# Side-chain replacements in a minibinder against an SRPBCC domain-containing protein

The target is an SRPBCC domain-containing protein from Pseudonocardiaceae.

Target sequence: MSEDHRPELEIRVPVTVETAWRALRDKESVLQWHGWQAADLDAEVDQIFFANAVEDAENHVLVADGGDRITVTADGDGARITLTRAPLSGNTEWDAYYRDITEGWIAFLQQLRFVLVHGITTPRRTHFFGTERSRADEAAARLGLSEVADVPPGSPYEAEIAGERVHGRVWFRSDSQLGLSVDEWGNGLLVFGGGMAIVTTYGLDDAEFEALGERWRERWPSASDSPVH

Starting minibinder sequence: MASYNRILYRVYKEFLKFYEKFKEGDEEENKVVKLLRDVKETAKTEEEVSKQIYLYVPENGFTYPEFFKIMFRIIKKAKQ

Co-folded model of the target and the binder:
């Protein structure tokens, strides 16, 4: 892919440029939107956003580890966060992951948009589920996600998901992913795709959070390994 | 979708299948093989594998893509 045709991802957020920039550069903030909670998340964030990252804070440009460039610009009273993927490396084995990494950034930027749109200042708690990509359709069916497959982004939905009647909006769609806001999870967010699910919650107590995880574990297909991209 | 942690673990498992066939490479390749052997001896979970590698990668002056490319070179040479 040439420089002119590299994937460019964008979110628009109703916060100042400085607030959006802080969400990318304050490690405690990045830990609340990037990826999901896991024992290796802290180290991943350090590597991608800090150890080898190059910043131009005056112009709000961050080049993350590996060359992906994130820029924050004004968008009326709000901000636009744009990520431009590094070019293909020319190494066939690494480039086979290029699209999967792009889909990862789509999901994580949409998690950031969720935080900023809703003004969330409380810590997230997440459940993560993974299975082989060949079982992704089975997982979607078991969880009730097939019923919302055709609902467009921004539209409201109501569905029984993992044995719970829930409401929200389709937060985003990508080539391989679906994002749903979930009112009943304390204004939470589901990201599902490629045989993986990130179940994000903000306002549940411990018992509610654990019960949610149990309902998902009971319905998730028997996993042989973590994500299979 | 993939996080870098999940890709790293998958490539690490591929490395484990072939690393005994790897004899000798350039300086970077030999460093990476030594690191991954140490990880093999100590890490018990996927998260421990990725965490240990992330701690070592900047110590050795690698970016994440550079480290992956070196792992792929090692695997390719070991398969030959």
């Amino acid at each position: 892919m040439s420089e002119d045709h590299r994937p460019e991802l964008e979110i628009r957020v109703p916060v100042t440029v400085e607030t959006a920039w802080r969400a990318l550069r304050d490690k405690e903030s990045v830990l609340q939107w990037h990826g999901w909670q896991a024992a290796d998340l802290d180290a991943e964030v350090d590597q991608i956003f800090f150890a080898n990252a190059v910043e131009d804070a005056e112009n709000h440009v961050l080049v993350a580890d590996g060359g992906d460039r994130i820029t924050v610009t004004a968008d009326g009273d709000g901000a636009r966060i744009t990520l431009t993927r590094a070019p293909l490396s020319g190494n066939t084995e690494w480039d086979a992951y290029y699209r999967d990494i792009t889909e990862g950034w789509i999901a994580f930027l949409q998690q950031l948009r969720f935080v900023l749109v809703h003004g969330i200042t409380t810590p997230r708690r997440t459940h993560f589920f993974g299975t082989e990509r060949s079982r992704a359709d089975e997982a979607a069916a078991r969880l009730g996600l097939s019923e919302v497959a055709d609902v467009p982004p921004g539209s409201p939905y109501e569905a029984e998901i993992a044995g719970e009647r829930v409401h929200g909006r389709v937060w985003f769609r990508s080539d391989s992913q679906l994002g749903l806001s979930v009112d009943e999870w304390g204004n939470g967010l589901l990201v599902f795709g490629g045989g993986m699910a990130i179940v994000t919650t903000y306002g549940l107590d411990d018992a509610e959070f654990e019960a949610l995880g149990e309902r998902w574990r009971e319905r998730w297909p028997s996993a042989s390994d973590s994500p299979v991209h | 979708m993939a996080s870098y942690n999940r890709i790293l673990y998958r490539v690490y498992k591929e490395f484990l299948k072939f690393y005994e066939k790897f004899k000798e490479g350039d300086e970077e390749e030999n460093k990476v093989v030594k690191l991954l052997r140490d990880v093999k001896e100590t890490a018990k979970t996927e998260e421990e594998v990725s965490k240990q590698i992330y701690l070592y990668v900047p110590e050795n002056g690698f970016t994440y893509p550079e480290f992956f490319k070196i792992m792929f070179r090692i695997i390719k040479k070991a398969k030959q």

Every structure and every effect on binding described here is predicted by computation, not measured.

## Helix 4 and the binder's N-terminal end

The first variant, F68R, replaces a phenylalanine in binder helix 4 that rests against the target's Trp94. Following this replacement, predicted binding is reduced. The variant has no reliable placement on the target, possibly because a flexible, charged arginine is a poor substitute for ring-to-ring packing. The parent sequence, meaning the best design so far, stays as it is.

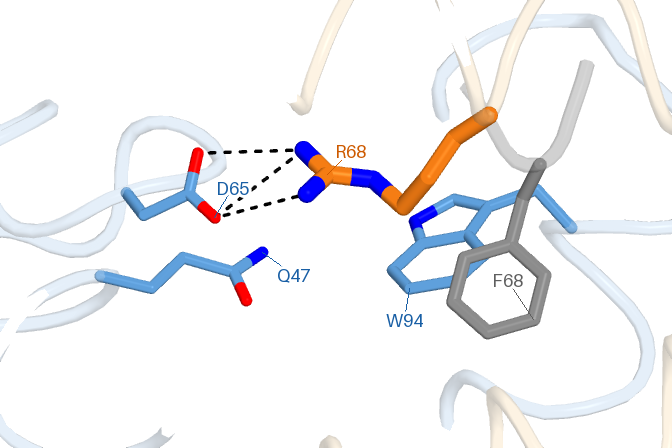
F68R near target Gln47, Asp65 and Trp94, with the old side chain in gray, the new one in orange and target residues in blue. Dashes in these pictures mark polar contacts in a single prediction; some don't hold up in repeat predictions, and the text doesn't count them.

One turn along the helix, F72W changes a residue that touches target Glu93, Trp94 and Tyr97. Engineered into the parent sequence, it is predicted to loosen binding. The bound arrangement becomes uncertain. Tryptophan is still aromatic, but its double ring may be too large for this space.

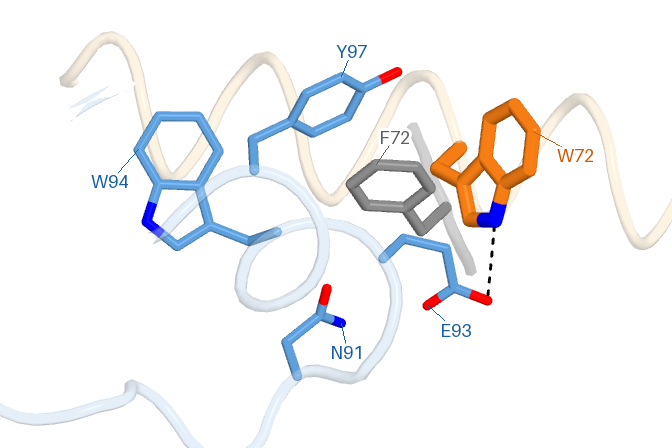
F72W beside target Asn91, Glu93, Trp94 and Tyr97.

M1S shortens the binder's first residue, which lies against target Glu103, Gly104, Gln177, Met196 and Ile198. This variant roughly keeps its predicted affinity. Ser1 finds no lasting partner, and binder Ala2 loses its contacts with target Asp100, while binder Leu55 picks up target Ala43. The methionine's packing appears dispensable, but with no gain the replacement is not carried forward.

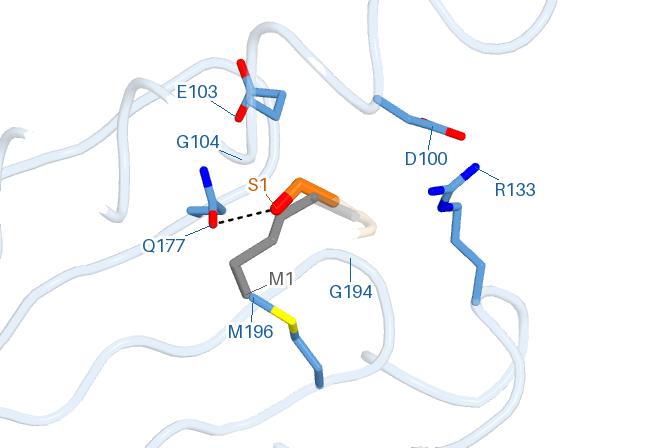
M1S with target Asp100, Glu103, Gly104, Gln177 and Met196.

In helix 1, Y4V puts valine in place of a tyrosine nestled against target Ile48 and Ile101. Modelled binding is greatly reduced, and no dependable complex emerges. Valine is hydrophobic but probably too short to reach both isoleucines, so Tyr4 stays.

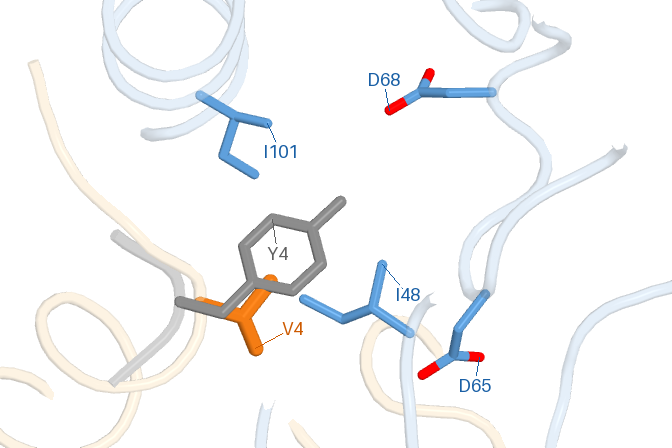
Y4V among target Ile48, Asp65, Asp68 and Ile101.

F72I offers target Glu93, Trp94 and Tyr97 a branched aliphatic side chain instead of the phenyl ring. In the parent sequence, it is expected to loosen binding severely. The variant cannot be positioned with confidence. Isoleucine branches close to the backbone and lacks a flat face, which may suit the target's aromatic residues poorly.

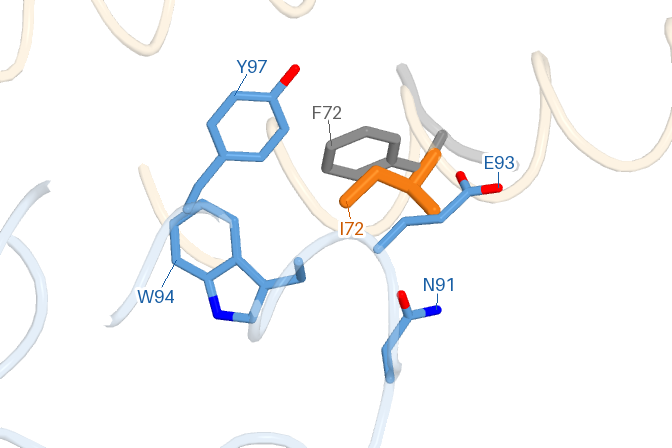
F72I facing target Asn91, Glu93, Trp94 and Tyr97.

M1E places an acid where methionine meets target Glu103, Met196 and their neighbors. The variant loses predicted affinity, and its binding geometry is unresolved. Since serine is tolerated here, lost packing alone is an unlikely cause. A negative charge near Glu103 and nonpolar target side chains is a more plausible one.

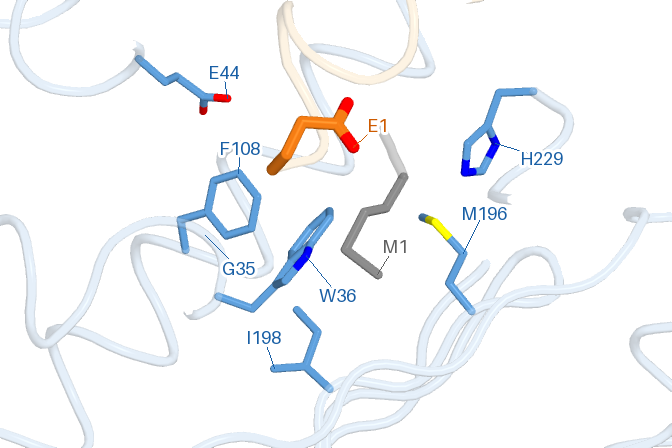
M1E, laid onto the earlier design's pose, with target Trp36, Glu44, Phe108, Met196 and Ile198.

F72H presents a smaller, polar ring to the patch formed by target Glu93, Trp94 and Tyr97. Following the replacement, computed binding is reduced. There is no trustworthy structure to inspect, but histidine may provide too little nonpolar surface to stand in for phenylalanine.

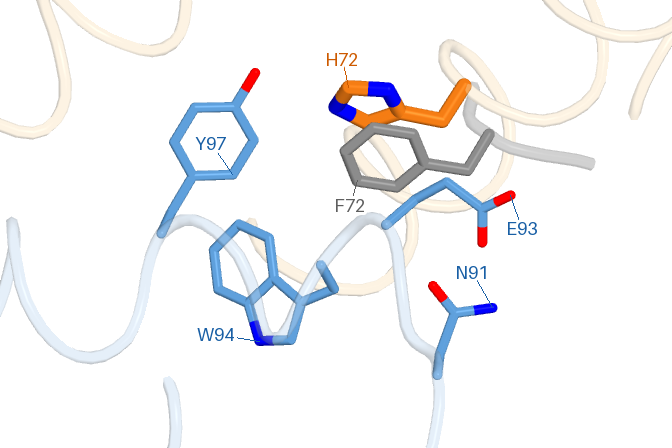
F72H next to target Asn91, Glu93, Trp94 and Tyr97.

F72M trades the ring on that same patch for a flexible hydrophobic chain. Built into the parent sequence, it sharply loosens predicted binding, again without a well-defined complex. Both nonaromatic replacements fare worse than both aromatic ones, suggesting that ring shape matters beyond hydrophobicity alone. The binder keeps Phe72.

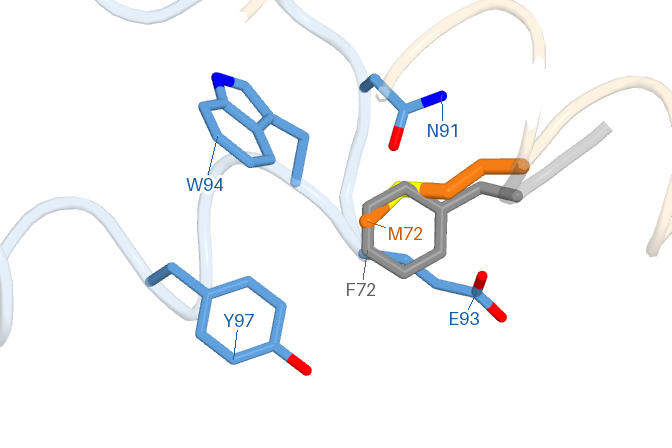
F72M alongside target Asn91, Glu93, Trp94 and Tyr97.

## Along helix 1 and across to the start of helix 4

N5Y replaces an asparagine that hydrogen-bonds to target Asp40 and Glu44. The N5Y variant loses much of its predicted affinity and is set aside. No clear binding mode remains. A rigid, bulky ring may be unable to fit beside these acids while preserving the hydrogen bonds.

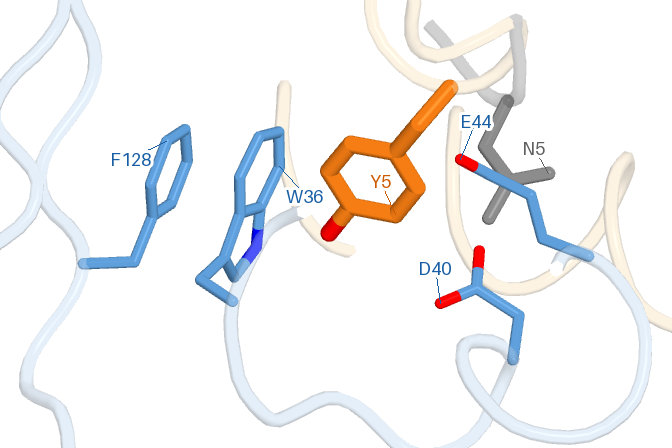
N5Y with target Trp36, Asp40, Glu44 and Phe128.

R10N removes a positive charge from a binder position that only grazes target Tyr97. Following R10N, predicted binding is essentially unaltered. Asn10 makes no persistent contact. Elsewhere, binder Asn5 gains hydrogen bonds involving backbone atoms, and binder Phe72 loses touch with Tyr97. Position 10 seems peripheral, and the parent sequence keeps its arginine.

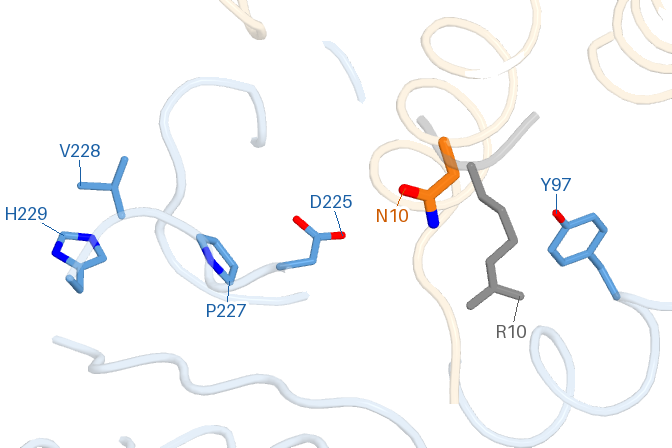
R10N near target Tyr97, Asp225, Pro227, Val228 and His229.

V11F enlarges a valine that sits against target Tyr97. Introduced into the parent sequence, it loosens modelled binding and leaves the binder's placement in doubt. Tyr97 already meets binder Ile7 and Phe72, so another ring may crowd the area.

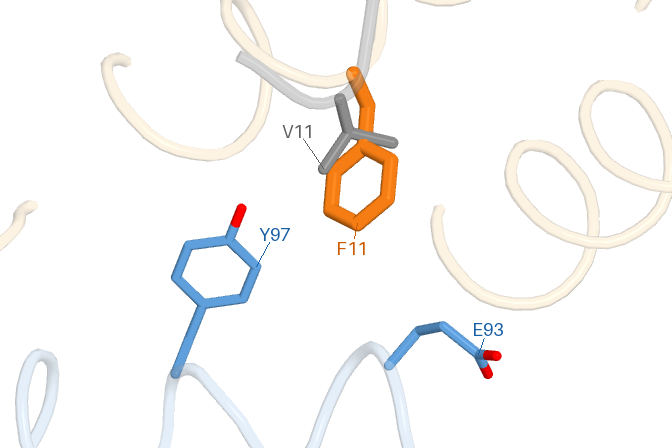
V11F beside target Glu93 and Tyr97.

At the start of helix 4, Y64E alters a residue whose backbone hydrogen-bonds to target Asp65. The variant keeps about the same computed affinity and is not adopted. The hydrogen bond survives, although Glu64 brings a like charge close to Asp65. A bond made through the backbone needs no particular side chain, which may explain the tolerance.

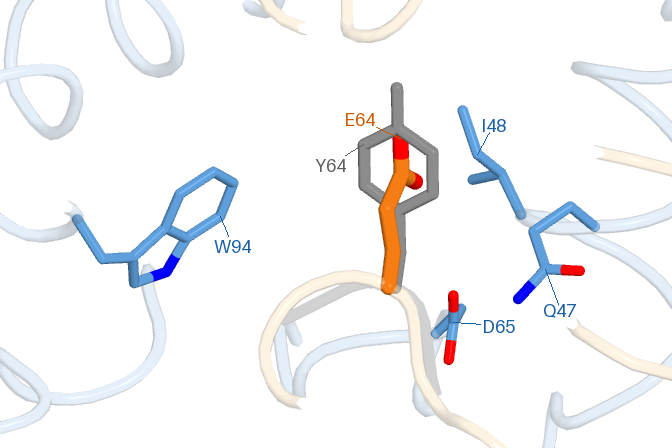
Y64E with target Gln47, Ile48, Asp65 and Trp94.

N5R puts a long, basic side chain in place of the asparagine bonded to target Asp40 and Glu44. Following N5R, predicted binding is enhanced. Arg5 forms salt bridges with both acids, hydrogen-bonds to the backbone of target Trp36, and lies along that tryptophan and target Leu41. Arginine probably suits the site because its flexible stem can pack while its positive tip pairs with the carboxylates. This variant becomes the parent sequence.

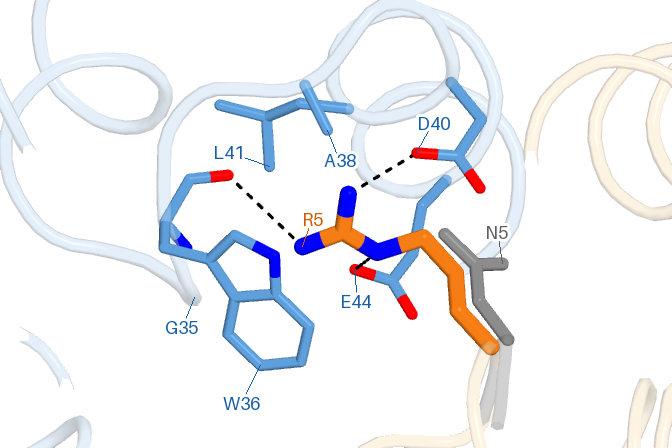
N5R among target Trp36, Asp40, Leu41 and Glu44.

## Around the target helix from Asp40 to Ile48

In binder helix 3, V57M lengthens a side chain that touches target Gln47. Engineered into the parent sequence, it is predicted to tighten binding greatly, and it is carried forward. Met57 still contacts only Gln47, so its own partners do not explain the size of the gain. Elsewhere, binder Arg6 bonds to the backbone of target Thr131, binder Leu55 meets target Ala43, and the backbone of binder Phe62 bonds to Gln47, while binder Arg5 leaves target Leu41. The longer side chain may subtly reseat the binder.

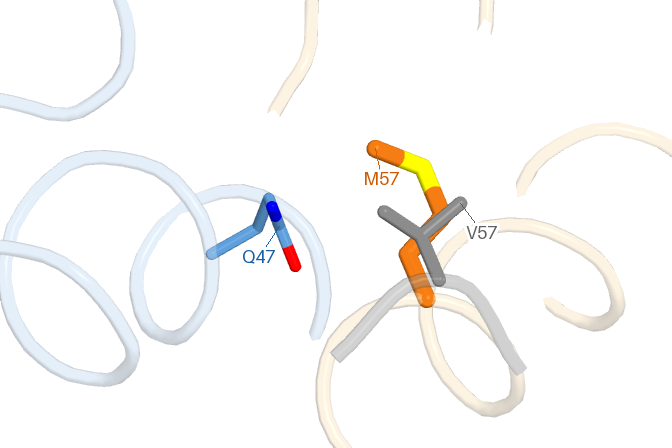
V57M next to target Gln47.

R5M swaps the arginine that engages target Trp36, Asp40 and Glu44 for a long, neutral residue. The variant suffers a large loss of predicted affinity. Met5 still packs against all of these residues, but the salt bridges and the bond to the Trp36 backbone disappear, as do the recently gained contacts of binder Arg6 and Leu55. Arginine's charged, hydrogen-bonding tip therefore seems to matter more than its bulk, and Arg5 is retained.

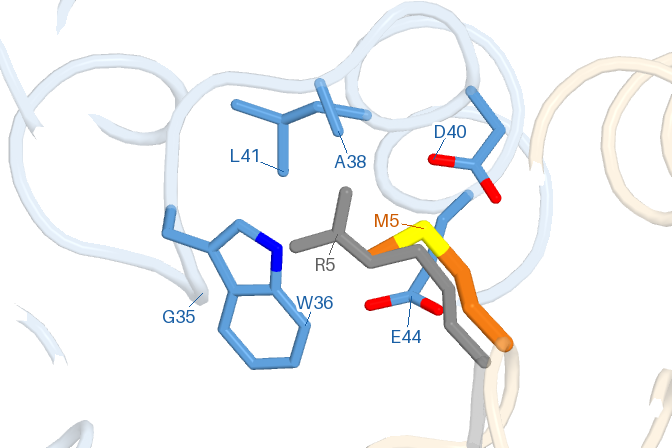
R5M with target Trp36, Asp40, Leu41 and Glu44.

Y64L replaces a tyrosine that, in the current parent sequence, leans on target Gln47, Ile48 and Asp65 and holds its backbone bond to Asp65. After this replacement, modelled binding is enhanced. Leu64 gives up Ile48 but keeps the other contacts, and binder Arg5 regains target Leu41. A compact, uncharged side chain may fit more comfortably here, though the contacts offer no firm explanation. Leu64 joins the parent sequence.

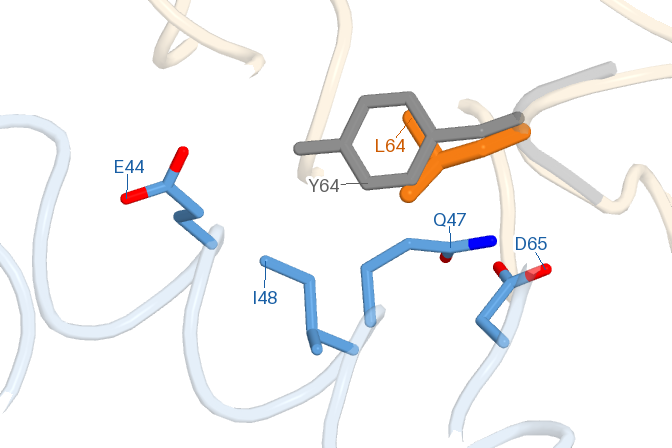
Y64L near target Glu44, Gln47, Ile48 and Asp65.

Y54R changes a helix 3 tyrosine that covers target Ala43, Glu44 and Gln47 and hydrogen-bonds to Glu44. Placed in the parent sequence, it is expected to loosen binding. Arg54 covers the same residues but bonds to Gln47 instead, forming no salt bridge. Binder Tyr9 gains a bond to target Asp40, while binder Arg5 loses its Leu41 contact and its backbone bond to Glu44. With Arg5 already serving the acids, another positive charge may not repay the loss of the ring, and Tyr54 stays.

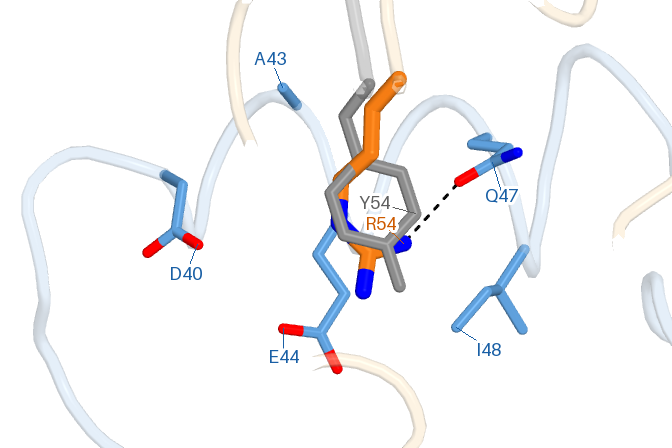
Y54R facing target Asp40, Ala43, Glu44, Gln47 and Ile48.

In the loop before helix 4, F62L alters a residue whose backbone hydrogen-bonds to target Gln47 and Asn52. The F62L variant roughly keeps its predicted affinity. Both bonds persist, consistent with a position that works mainly through its backbone. The parent sequence retains Phe62.

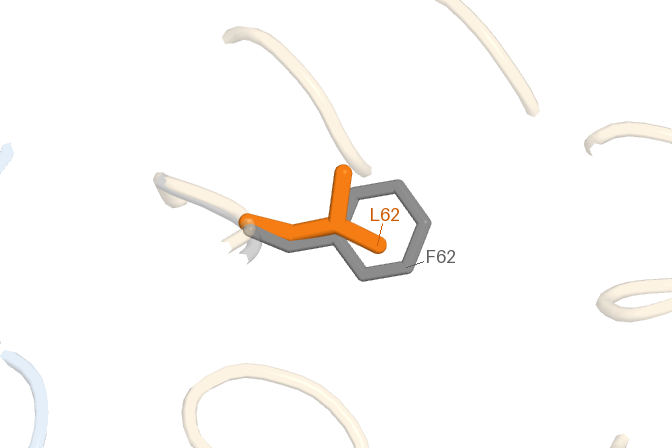
F62L, with no target residue close enough to be drawn.

## The interface as a whole

The best design combines N5R, V57M and Y64L. It is predicted to bind far better than the starting minibinder, and its interface is modelled with confidence.

Final sequence: MASYRRILYRVYKEFLKFYEKFKEGDEEENKVVKLLRDVKETAKTEEEVSKQIYLYMPENGFTLPEFFKIMFRIIKKAKQ

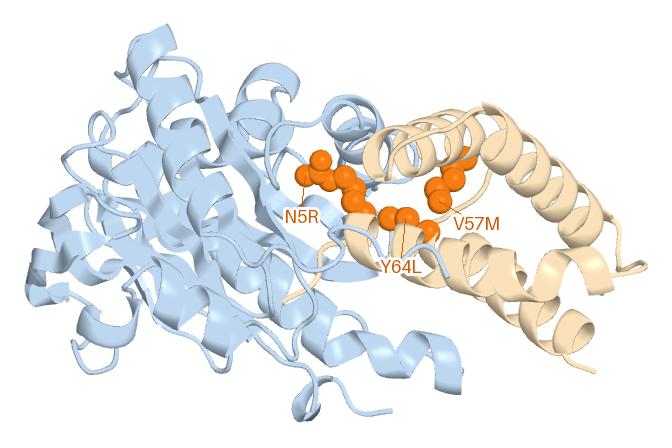
The final complex, with the target in pale blue, the binder in pale orange and the side chains changed by N5R, V57M and Y64L as orange spheres.

The predictions favor a binder that pairs a well-placed positive charge with closely fitted rings. Arginine at binder position 5 complements target Asp40 and Glu44. Tyr4 reaches target Ile48 and Ile101, Tyr54 lies along the target helix around Glu44, and Phe68 and Phe72 meet the aromatic patch around target Trp94. Beside target Gln47, methionine is favored at position 57 and leucine at position 64. Binder positions 10 and 62 appear less demanding, and position 1 tolerates serine.

The predictions disfavor replacing the rings at positions 4, 54, 68 and 72, especially with aliphatic side chains at 4 or 72. They also argue against tyrosine or methionine at position 5, a bulky ring at position 11 and an acid at position 1. Positive charge near the target's acids is favored where it can form salt bridges, as at position 5, but not at the expense of the tyrosine at position 54.